Client: The target is a JAB domain-containing protein from an unclassified Wolbachia, possibly just one domain of it.

Target sequence: MKHKKYFDTRLPITNDSKKLAEYLMEQSDREHLRVFYMDERHYLLAEEVYDIFKIDETAIYTRKLMEQGLRVGASSMIVSHNYPEREAPTEGDVSIVRKLVIACPSVEIDLVDYKTVTEYGCFSFKKQGLIQEGYTIIWKDEVVWKDDKEYKNAIREDNYKVEKLH

Starting minibinder sequence: MEDRKEYYLKIAKAFDEDLEEVIEVLDEEEIEEVDKSVERAERESGSDPEFVAEVAVLALKRLKYKYERRQ

The predicted pose of the binder on its target:
């Protein structure tokens, strides 16, 4: 598949959230983390892809992501966890976000957003107020991802709640 | 201050990181910046000493890149 450059290098990555979401949804052929490293005005410095085989190895990704941010001189980043299957955000995603929120100030890199992405949709931790630590996500019902309609319904704001852990 | 540098040097060696030169030249303000990062990680991580040590390494590496870019 030919990668298309959809970000105008004259515009910040955050200028058009729909265009970013469309781009990310097209990248759901295999599970990976995709990171946009940006300057303080959200112009792209580097786009990196990290293949993931297990989400529960979050410590490795936290350090690796931030070391690369330092190397390229990033002031901010957006992290995307792309899935080939229909998945809602997981405890692994929450764990990654928690560690990034704690560690990013130490490297002076702003975590602008963390997204979970399938070809059917995006879930934005920033839009949901989840770029913070000390929480979990509780789904209203046990969700079995059977098709596209169930996935989109499951990630709606009214199907889960955020509960502060302490 | 020399106790703090010795502590961070031990962490850097445990992670096999080449941070001796930067640690040696840090002033009190820069050591305090690393201390604040570590204290935040200790407070927020729920007693995860390996993660806290990783935050220290990251804070030190930020200072290393800062120094390298001045040259």
């Amino acid at each position: 598949m030919k990668h298309k450059k959809y970000f105008d290098t004259r515009l910040p990555i955050t200028n058009d959230s729909k265009k970013l979401a469309e781009y990310l949804m097209e990248q759901s052929d295999r599970e990976h983390l995709r990171v946009f490293y940006m300057d303080e005005r959200h112009y792209l410095l580097a786009e990196e892809v990290y293949d993931i085989f297990k989400i529960d190895e979050t410590a490795i990704y936290t350090r690796k992501l931030m070391e690369q941010g330092l190397r390229v001189g990033a002031s901010s980043m957006i992290v995307s966890h792309n899935y080939p299957e229909r998945e809602a955000p997981t405890e692994g995603d929450v764990s990654i976000v928690r560690k990034l929120v704690i560690a990013c100030p130490s490297v002076e890199i702003d975590l602008v957003d963390y997204k979970t992405v399938t070809e059917y949709g995006c879930f934005s931790f920033k839009k949901q107020g989840l770029i913070q630590e000390g929480y979990t996500i509780i789904w209203k019902d046990e969700v079995v991802w059977k098709d596209d309609k169930e996935y989109k319904n499951a990630i709606r704001e009214d199907n889960y709640k955020v509960e502060k852990l302490h | 201050m020399e106790d703090r540098k010795e502590y961070y040097l031990k962490i850097a060696k445990a992670f096999d990181e080449d941070l001796e030169e930067v640690i040696e030249v840090l002033d009190e303000e820069e050591i305090e910046e690393v201390d604040k990062s570590v204290e935040r990680a200790e407070r927020e991580s729920g007693s995860d000493p390996e993660f806290v040590a990783e935050v220290a390494v990251l804070a030190l590496k930020r200072l290393k890149y800062k120094y390298e870019r001045r040259q």

All structures and binding outcomes here are computed predictions, not measurements.

Predict what two binder swaps together, F to E at position 15 and F to W at position 51, do to target engagement.

Consultant: Probably weaker engagement, so the starting sequence remains the working design. The binder's F51, on helix 4, rests against target K99, I102 and A103, whereas the bulkier W51 keeps only K99. E15 gains a salt bridge to target R63, but binder E17 loses its own. A poor fit of tryptophan is plausible, though neither swap is isolated.

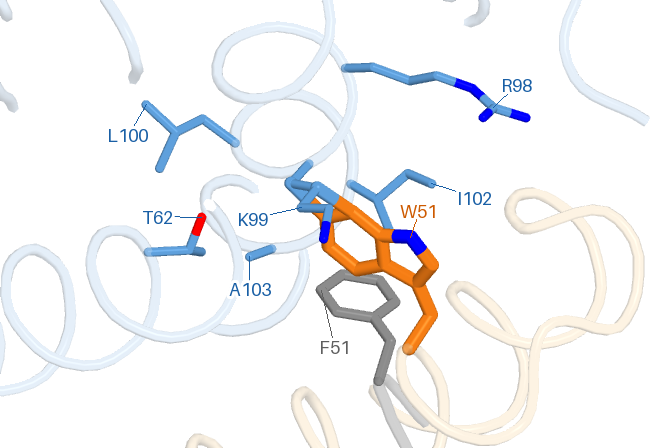
F to W at position 51, with the old side chain gray, the new one orange, and target T62, R98, K99, L100, I102 and A103 blue. Here and below, any dashes link polar atoms that lie close in one sampled model; only those that persist from model to model count as bonds in the text.

Client: Is the variant with K to F at position 61 a poorer binder than the working design?

Consultant: Yes, it is predicted to be poorer, and is dropped. The binder's K61, on helix 4, lies against target E67 and forms a salt bridge with it. Phenylalanine keeps the contact without the charge pairing. Binder S37 and V55 also lose touch with target S106 and A103, so the rigid ring may disturb the wider fit.

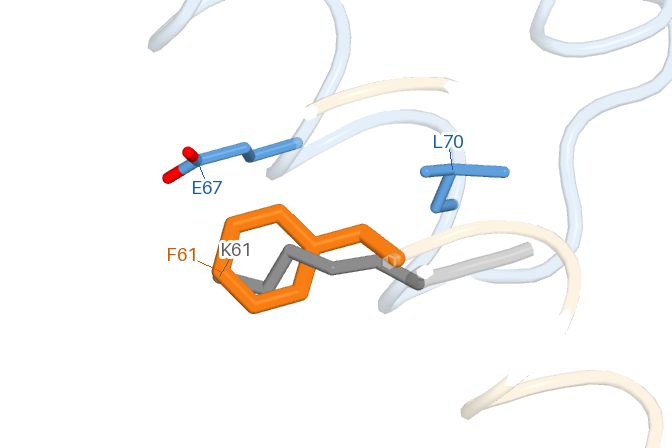
K to F at position 61, with target E67 and L70.

Client: Tell me whether F to L at position 15 tends to improve or spoil binding.

Consultant: It seems to do neither in the predictions, and is not kept. Either side chain, on the binder's helix 1, only grazes target R63, so the aromatic ring apparently adds little.

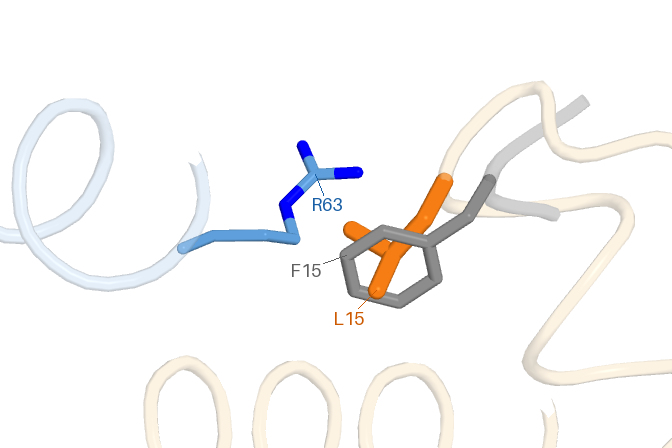
F to L at position 15, beside target R63.

Client: Would the binder bind better or worse after E to K at position 54?

Consultant: Much worse, as modelled, so E54 stays. This helix 4 glutamate lies against target R63, while lysine leaves R63 and only brushes target A59. Binder V55 also loses target A103, and binder R69 loses a hydrogen bond to the backbone of target R71. The likely cause is a positive charge placed beside an arginine.

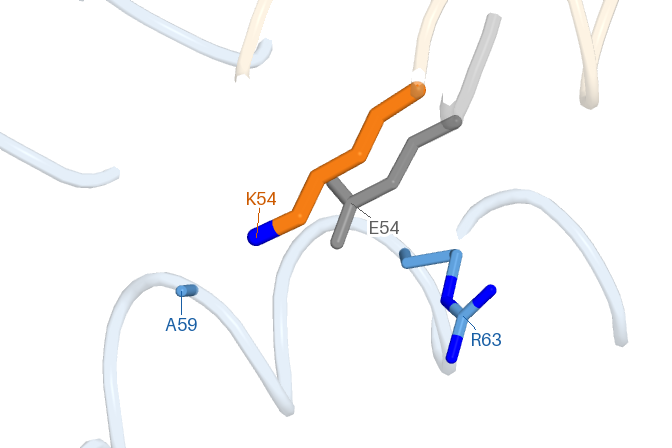
E to K at position 54, with target A59 and R63.

Client: If you tried V to D at position 57, what would you anticipate for binding?

Consultant: A predicted decline, so it is set aside. Neither residue holds a lasting contact with the target, yet the binder's neighbouring L58 loses target V107. Aspartate is a poor helix former and may unsettle helix 4, but the contacts alone do not explain the result.

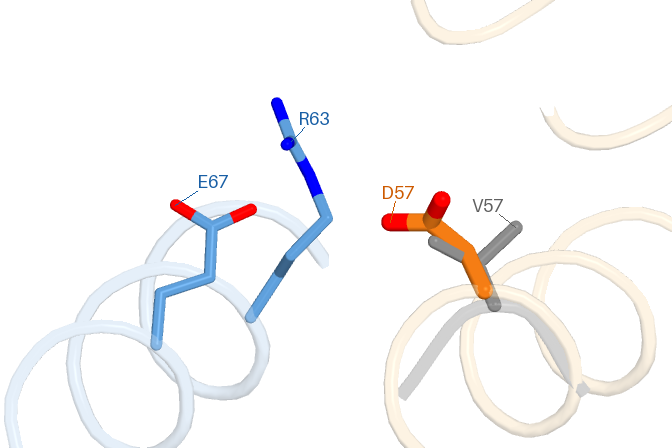
V to D at position 57, with target R63 and E67.

Client: Predict the consequence of R to F at position 40 together with K to M at position 61.

Consultant: Probably stronger engagement, and this becomes the working design. On the binder's helix 3, R40 only skims target V101, I102 and P105, while F40 settles against I102, a natural partner for a nonpolar ring. M61 gives up the salt bridge to target E67 but still lies along it. That bridge is evidently dispensable in this pairing, and flexible methionine may fit where phenylalanine did not. Neither swap can be credited alone.

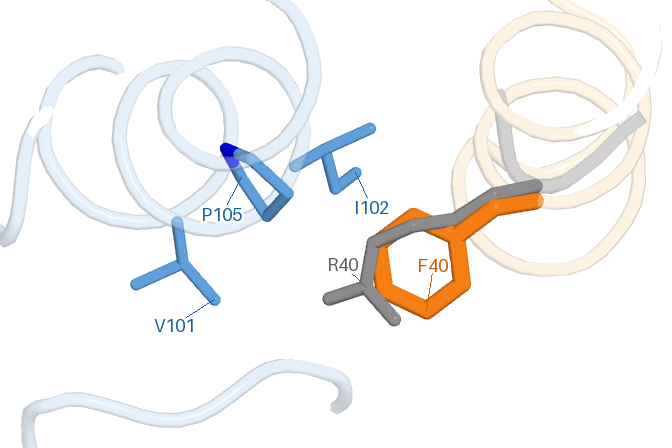
R to F at position 40, with target V101, I102 and P105.

Client: Is the variant with E to D at position 54 and R to K at position 62 poorer than the new working design?

Consultant: Yes, a poorer binder by prediction, and both swaps are dropped. In the working design, binder E54 touches target A59 and forms a salt bridge with target R63. The shorter D54 keeps the bridge but misses A59. K62 retains the arginine's partners on the target: L70, V107, a salt bridge with E108 and a hydrogen bond to the S106 backbone. With so little changed, the cause is unclear, but preserving charge does not suffice.

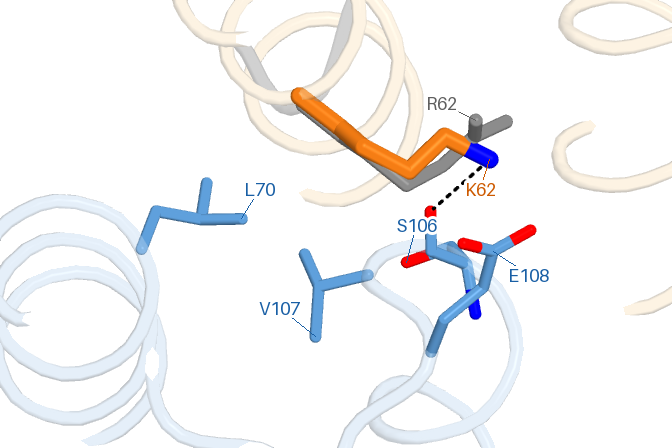
R to K at position 62, with target L70, S106, V107 and E108.

Client: Does L to D at position 58 tend to improve or spoil binding?

Consultant: It is predicted to spoil it badly, and is discarded. The binder's L58, in the middle of helix 4, nestles against target R63, M66 and V107. With aspartate, the binder cannot be placed on the target with any confidence. Burying a short, charged group against methionine and valine is probably too costly, even with an arginine nearby.

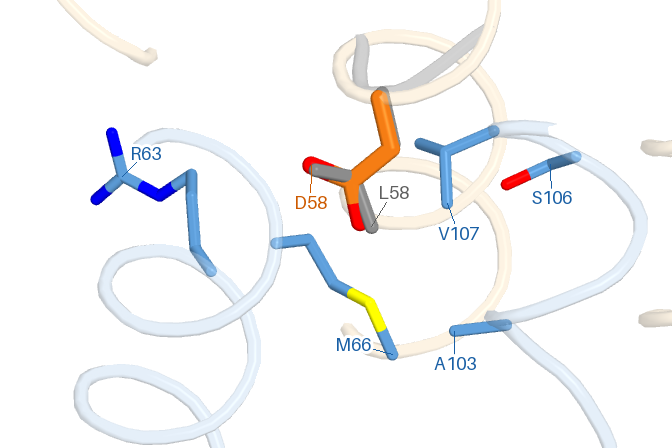
L to D at position 58, with the variant laid onto the earlier design's pose beside target R63, M66, A103, S106 and V107.

Client: Would binding be better or worse after S to N at position 37?

Consultant: Neither, it is expected to be similar, so S37 stays. Both small polar residues sit against target S106 from the binder's helix 3, and the amide finds no new partner.

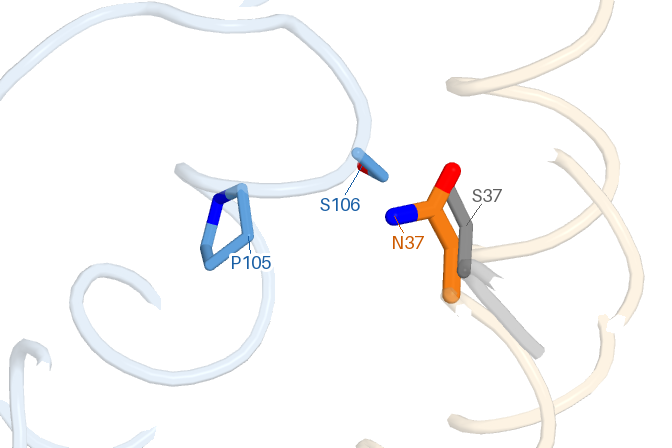
S to N at position 37, with target P105 and S106.

Client: If you tried L to Y at position 58, what outcome would you anticipate?

Consultant: A predicted improvement, which is carried into the working design. Tyrosine keeps target R63 and M66, trades V107 for T62 and A103, and hydrogen bonds to the R63 backbone. Binder F51 gives up target A103, and binder E54 no longer lies against target R63. This site seems to reward a large ring that covers nonpolar surface while offering a polar tip, which aspartate could not do.

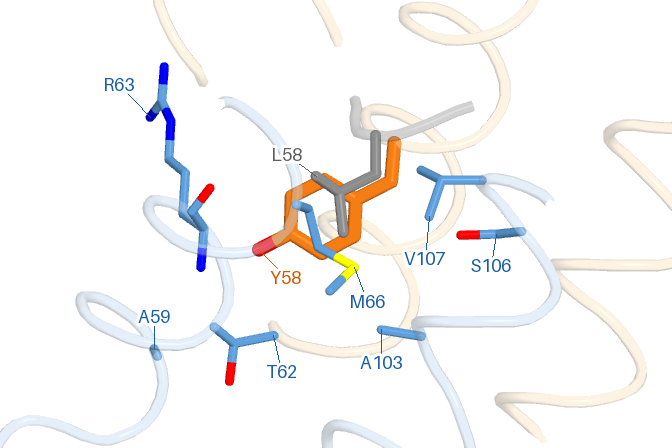
L to Y at position 58, with target A59, T62, R63, M66, A103, S106 and V107.

Client: Predict the effect of F to L at position 15 in this working design.

Consultant: Probably no change in engagement, so F15 stays. Where phenylalanine skims target R63, L15 hydrogen bonds to it through the binder's backbone. Binder D16 takes over the R63 salt bridge from E17, and M61 also reaches R63, while binder E44 loses a hydrogen bond to target R98. The gains and losses appear to cancel.

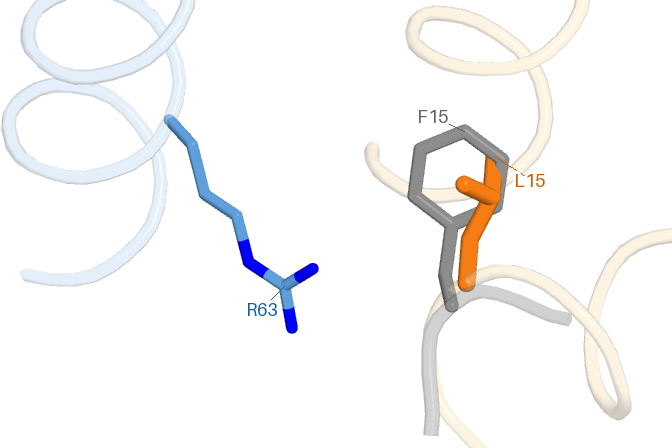
F to L at position 15, next to target R63.

Client: Is the variant with F to H at position 40 and A to D at position 41 a poorer binder?

Consultant: Yes, far poorer in the predictions, and it is not kept. The binder's F40 lies against target I102 and E133, but H40 holds on to neither. D41 presses on I102, which alanine only grazed, putting a charge against a greasy side chain. Binder S37 also loses target S106, and binder E44 its hydrogen bond to target R98. Helix 3 seems to need a nonpolar face here, though the blame cannot be divided between the swaps.

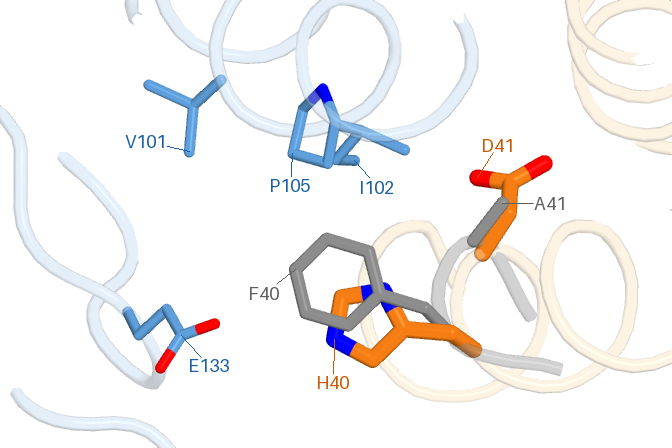
F to H at position 40 and A to D at position 41, with target V101, I102, P105 and E133.

Client: Tell me whether L to A at position 9 tends to improve or spoil binding.

Consultant: Neither, by prediction, and L9 stays. This position on the binder's helix 1 does not engage the target with either side chain, so trimming it costs no contact.

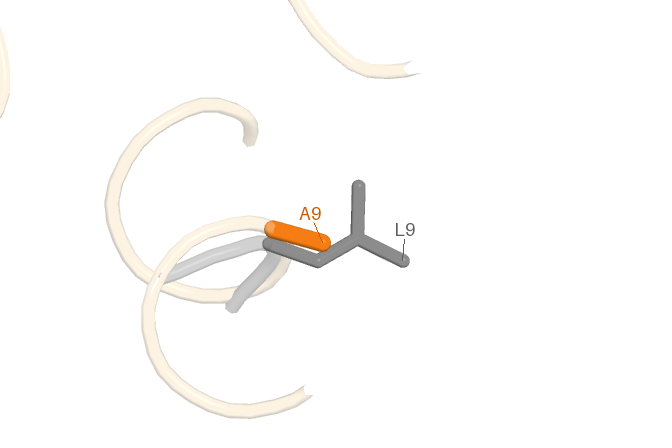
L to A at position 9, with no target residue close enough to be drawn.

Client: Would the binder do better or worse with S to H at position 37 and E to R at position 42?

Consultant: Binding is expected to be similar, so neither is adopted. H37 adds target P105 to the existing S106 contact, while position 42 stays off the target with either charge. Binder R62 loses its hydrogen bond to the target S106 backbone, and binder E33 comes near the like-charged target E108, perhaps offsetting the gain.

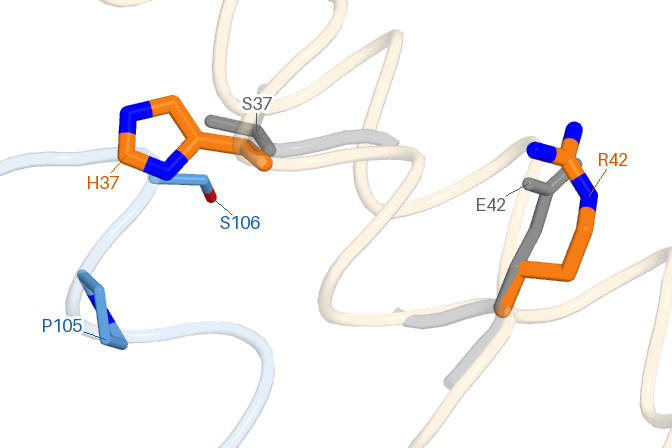
S to H at position 37 and E to R at position 42, with target P105 and S106.

Client: If you tried S to H at position 37 with S to G at position 47, what would you anticipate?

Consultant: Essentially no change in predicted binding, and the working design stands. Position 47, in a binder loop, stays clear of the target. H37 again reaches target P105, with the same lost hydrogen bond and the same approach of like charges. That repetition suggests histidine is behind the trade.

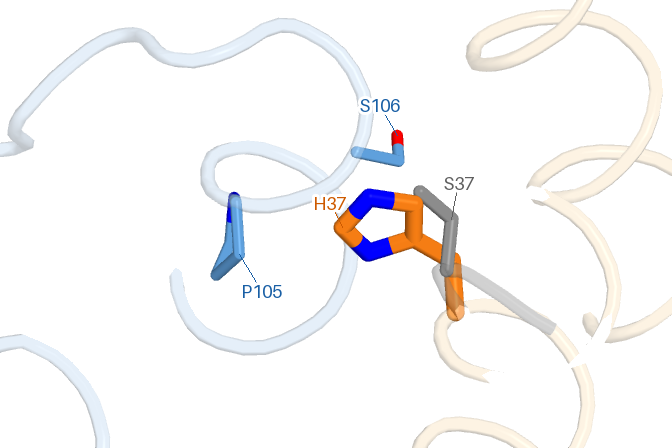
S to H at position 37, with target P105 and S106.

Client: Predict the consequence of S to G at position 47 alone.

Consultant: Probably no change in engagement, so it is left out. Neither residue engages the target. The salt bridge to target R63 passes from binder E17 to D16, suggesting that either acid can serve.

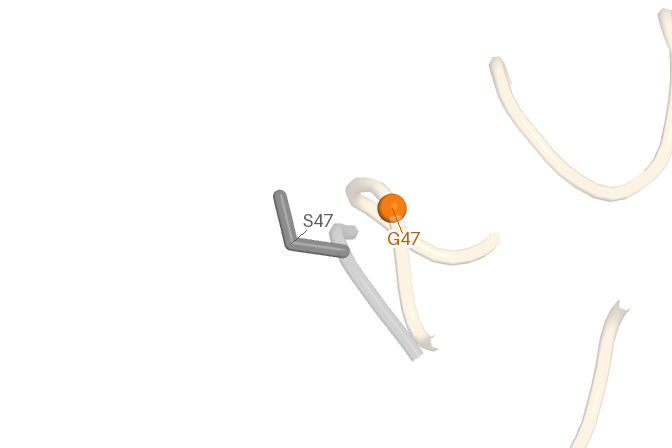
S to G at position 47, with no target residue near enough to be drawn.

Client: Is the variant with K to R at position 10 a poorer binder than the working design?

Consultant: No, it is predicted to be equivalent, and K10 stays. The swap preserves a positive charge on the binder's helix 1, where neither side chain has a target partner.

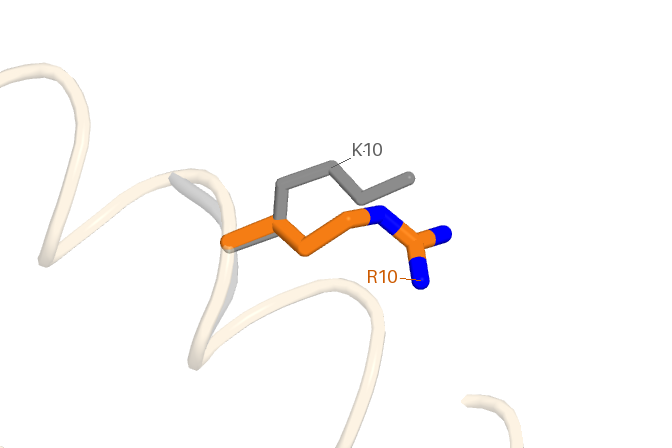
K to R at position 10, with the old binder laid onto the new pose and no target residue close enough to be drawn.

Client: Do E to P at position 17 and F to M at position 51 together tend to improve or spoil binding?

Consultant: They seem to do neither in the model, and are not carried forward. Proline in the binder's loop removes both E17's salt bridge with target R63 and its proximity to the like-charged target E67. Binder D16 and the F15 backbone engage R63 instead. M51 keeps phenylalanine's contacts with target K99 and I102, and binder F40 gains target P105, so what is lost appears to be replaced.

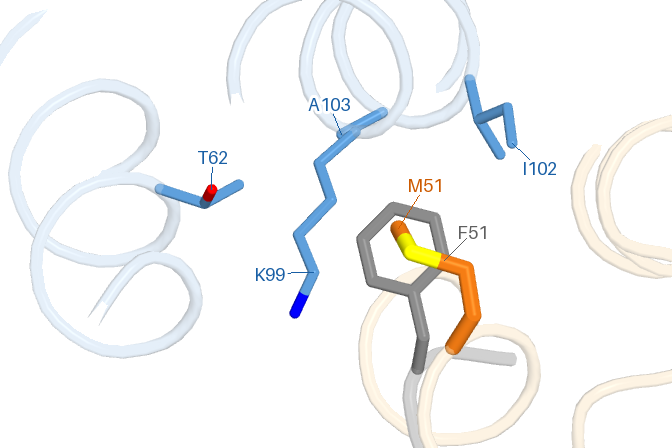
F to M at position 51, with target T62, K99, I102 and A103.

Client: Which design is best overall?

Consultant: The one carrying R to F at position 40, L to Y at position 58 and K to M at position 61. It is predicted to bind far better than the start, with a confidently modelled interface.

Final sequence: MEDRKEYYLKIAKAFDEDLEEVIEVLDEEEIEEVDKSVEFAERESGSDPEFVAEVAVYALMRLKYKYERRQ

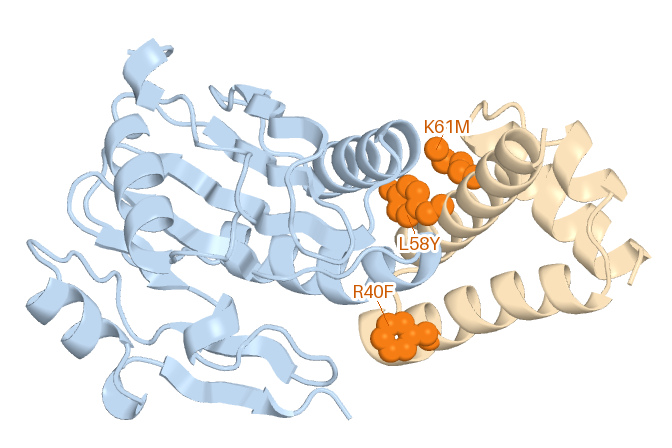
The whole final complex, with the target pale blue, the binder pale orange and the side chains that differ from the start as orange spheres.

Client: What does this target want from a binder?

Consultant: The predictions favor an interface carried by the binder's helices 3 and 4. Position 58 does best with tyrosine, spanning target T62, R63, M66 and A103. Target I102 suits nonpolar partners: phenylalanine at binder position 40, and phenylalanine or apparently methionine at 51. Methionine at 61, introduced alongside F40, lies against target E67 and L70, while binder Y65 covers target L70 and R71.

Around that core, they favor keeping binder R62 paired with target E108, E44 hydrogen bonded to target R98 and G134, glutamate at 54, and a loop acid within reach of target R63. The swaps tried at binder positions 9, 10, 37, 42 and 47 make little difference.

They argue against aspartate at 57 or 58, lysine at 54 and phenylalanine at 61. The combinations to avoid are H40 with D41, E15 with W51, and D54 with K62.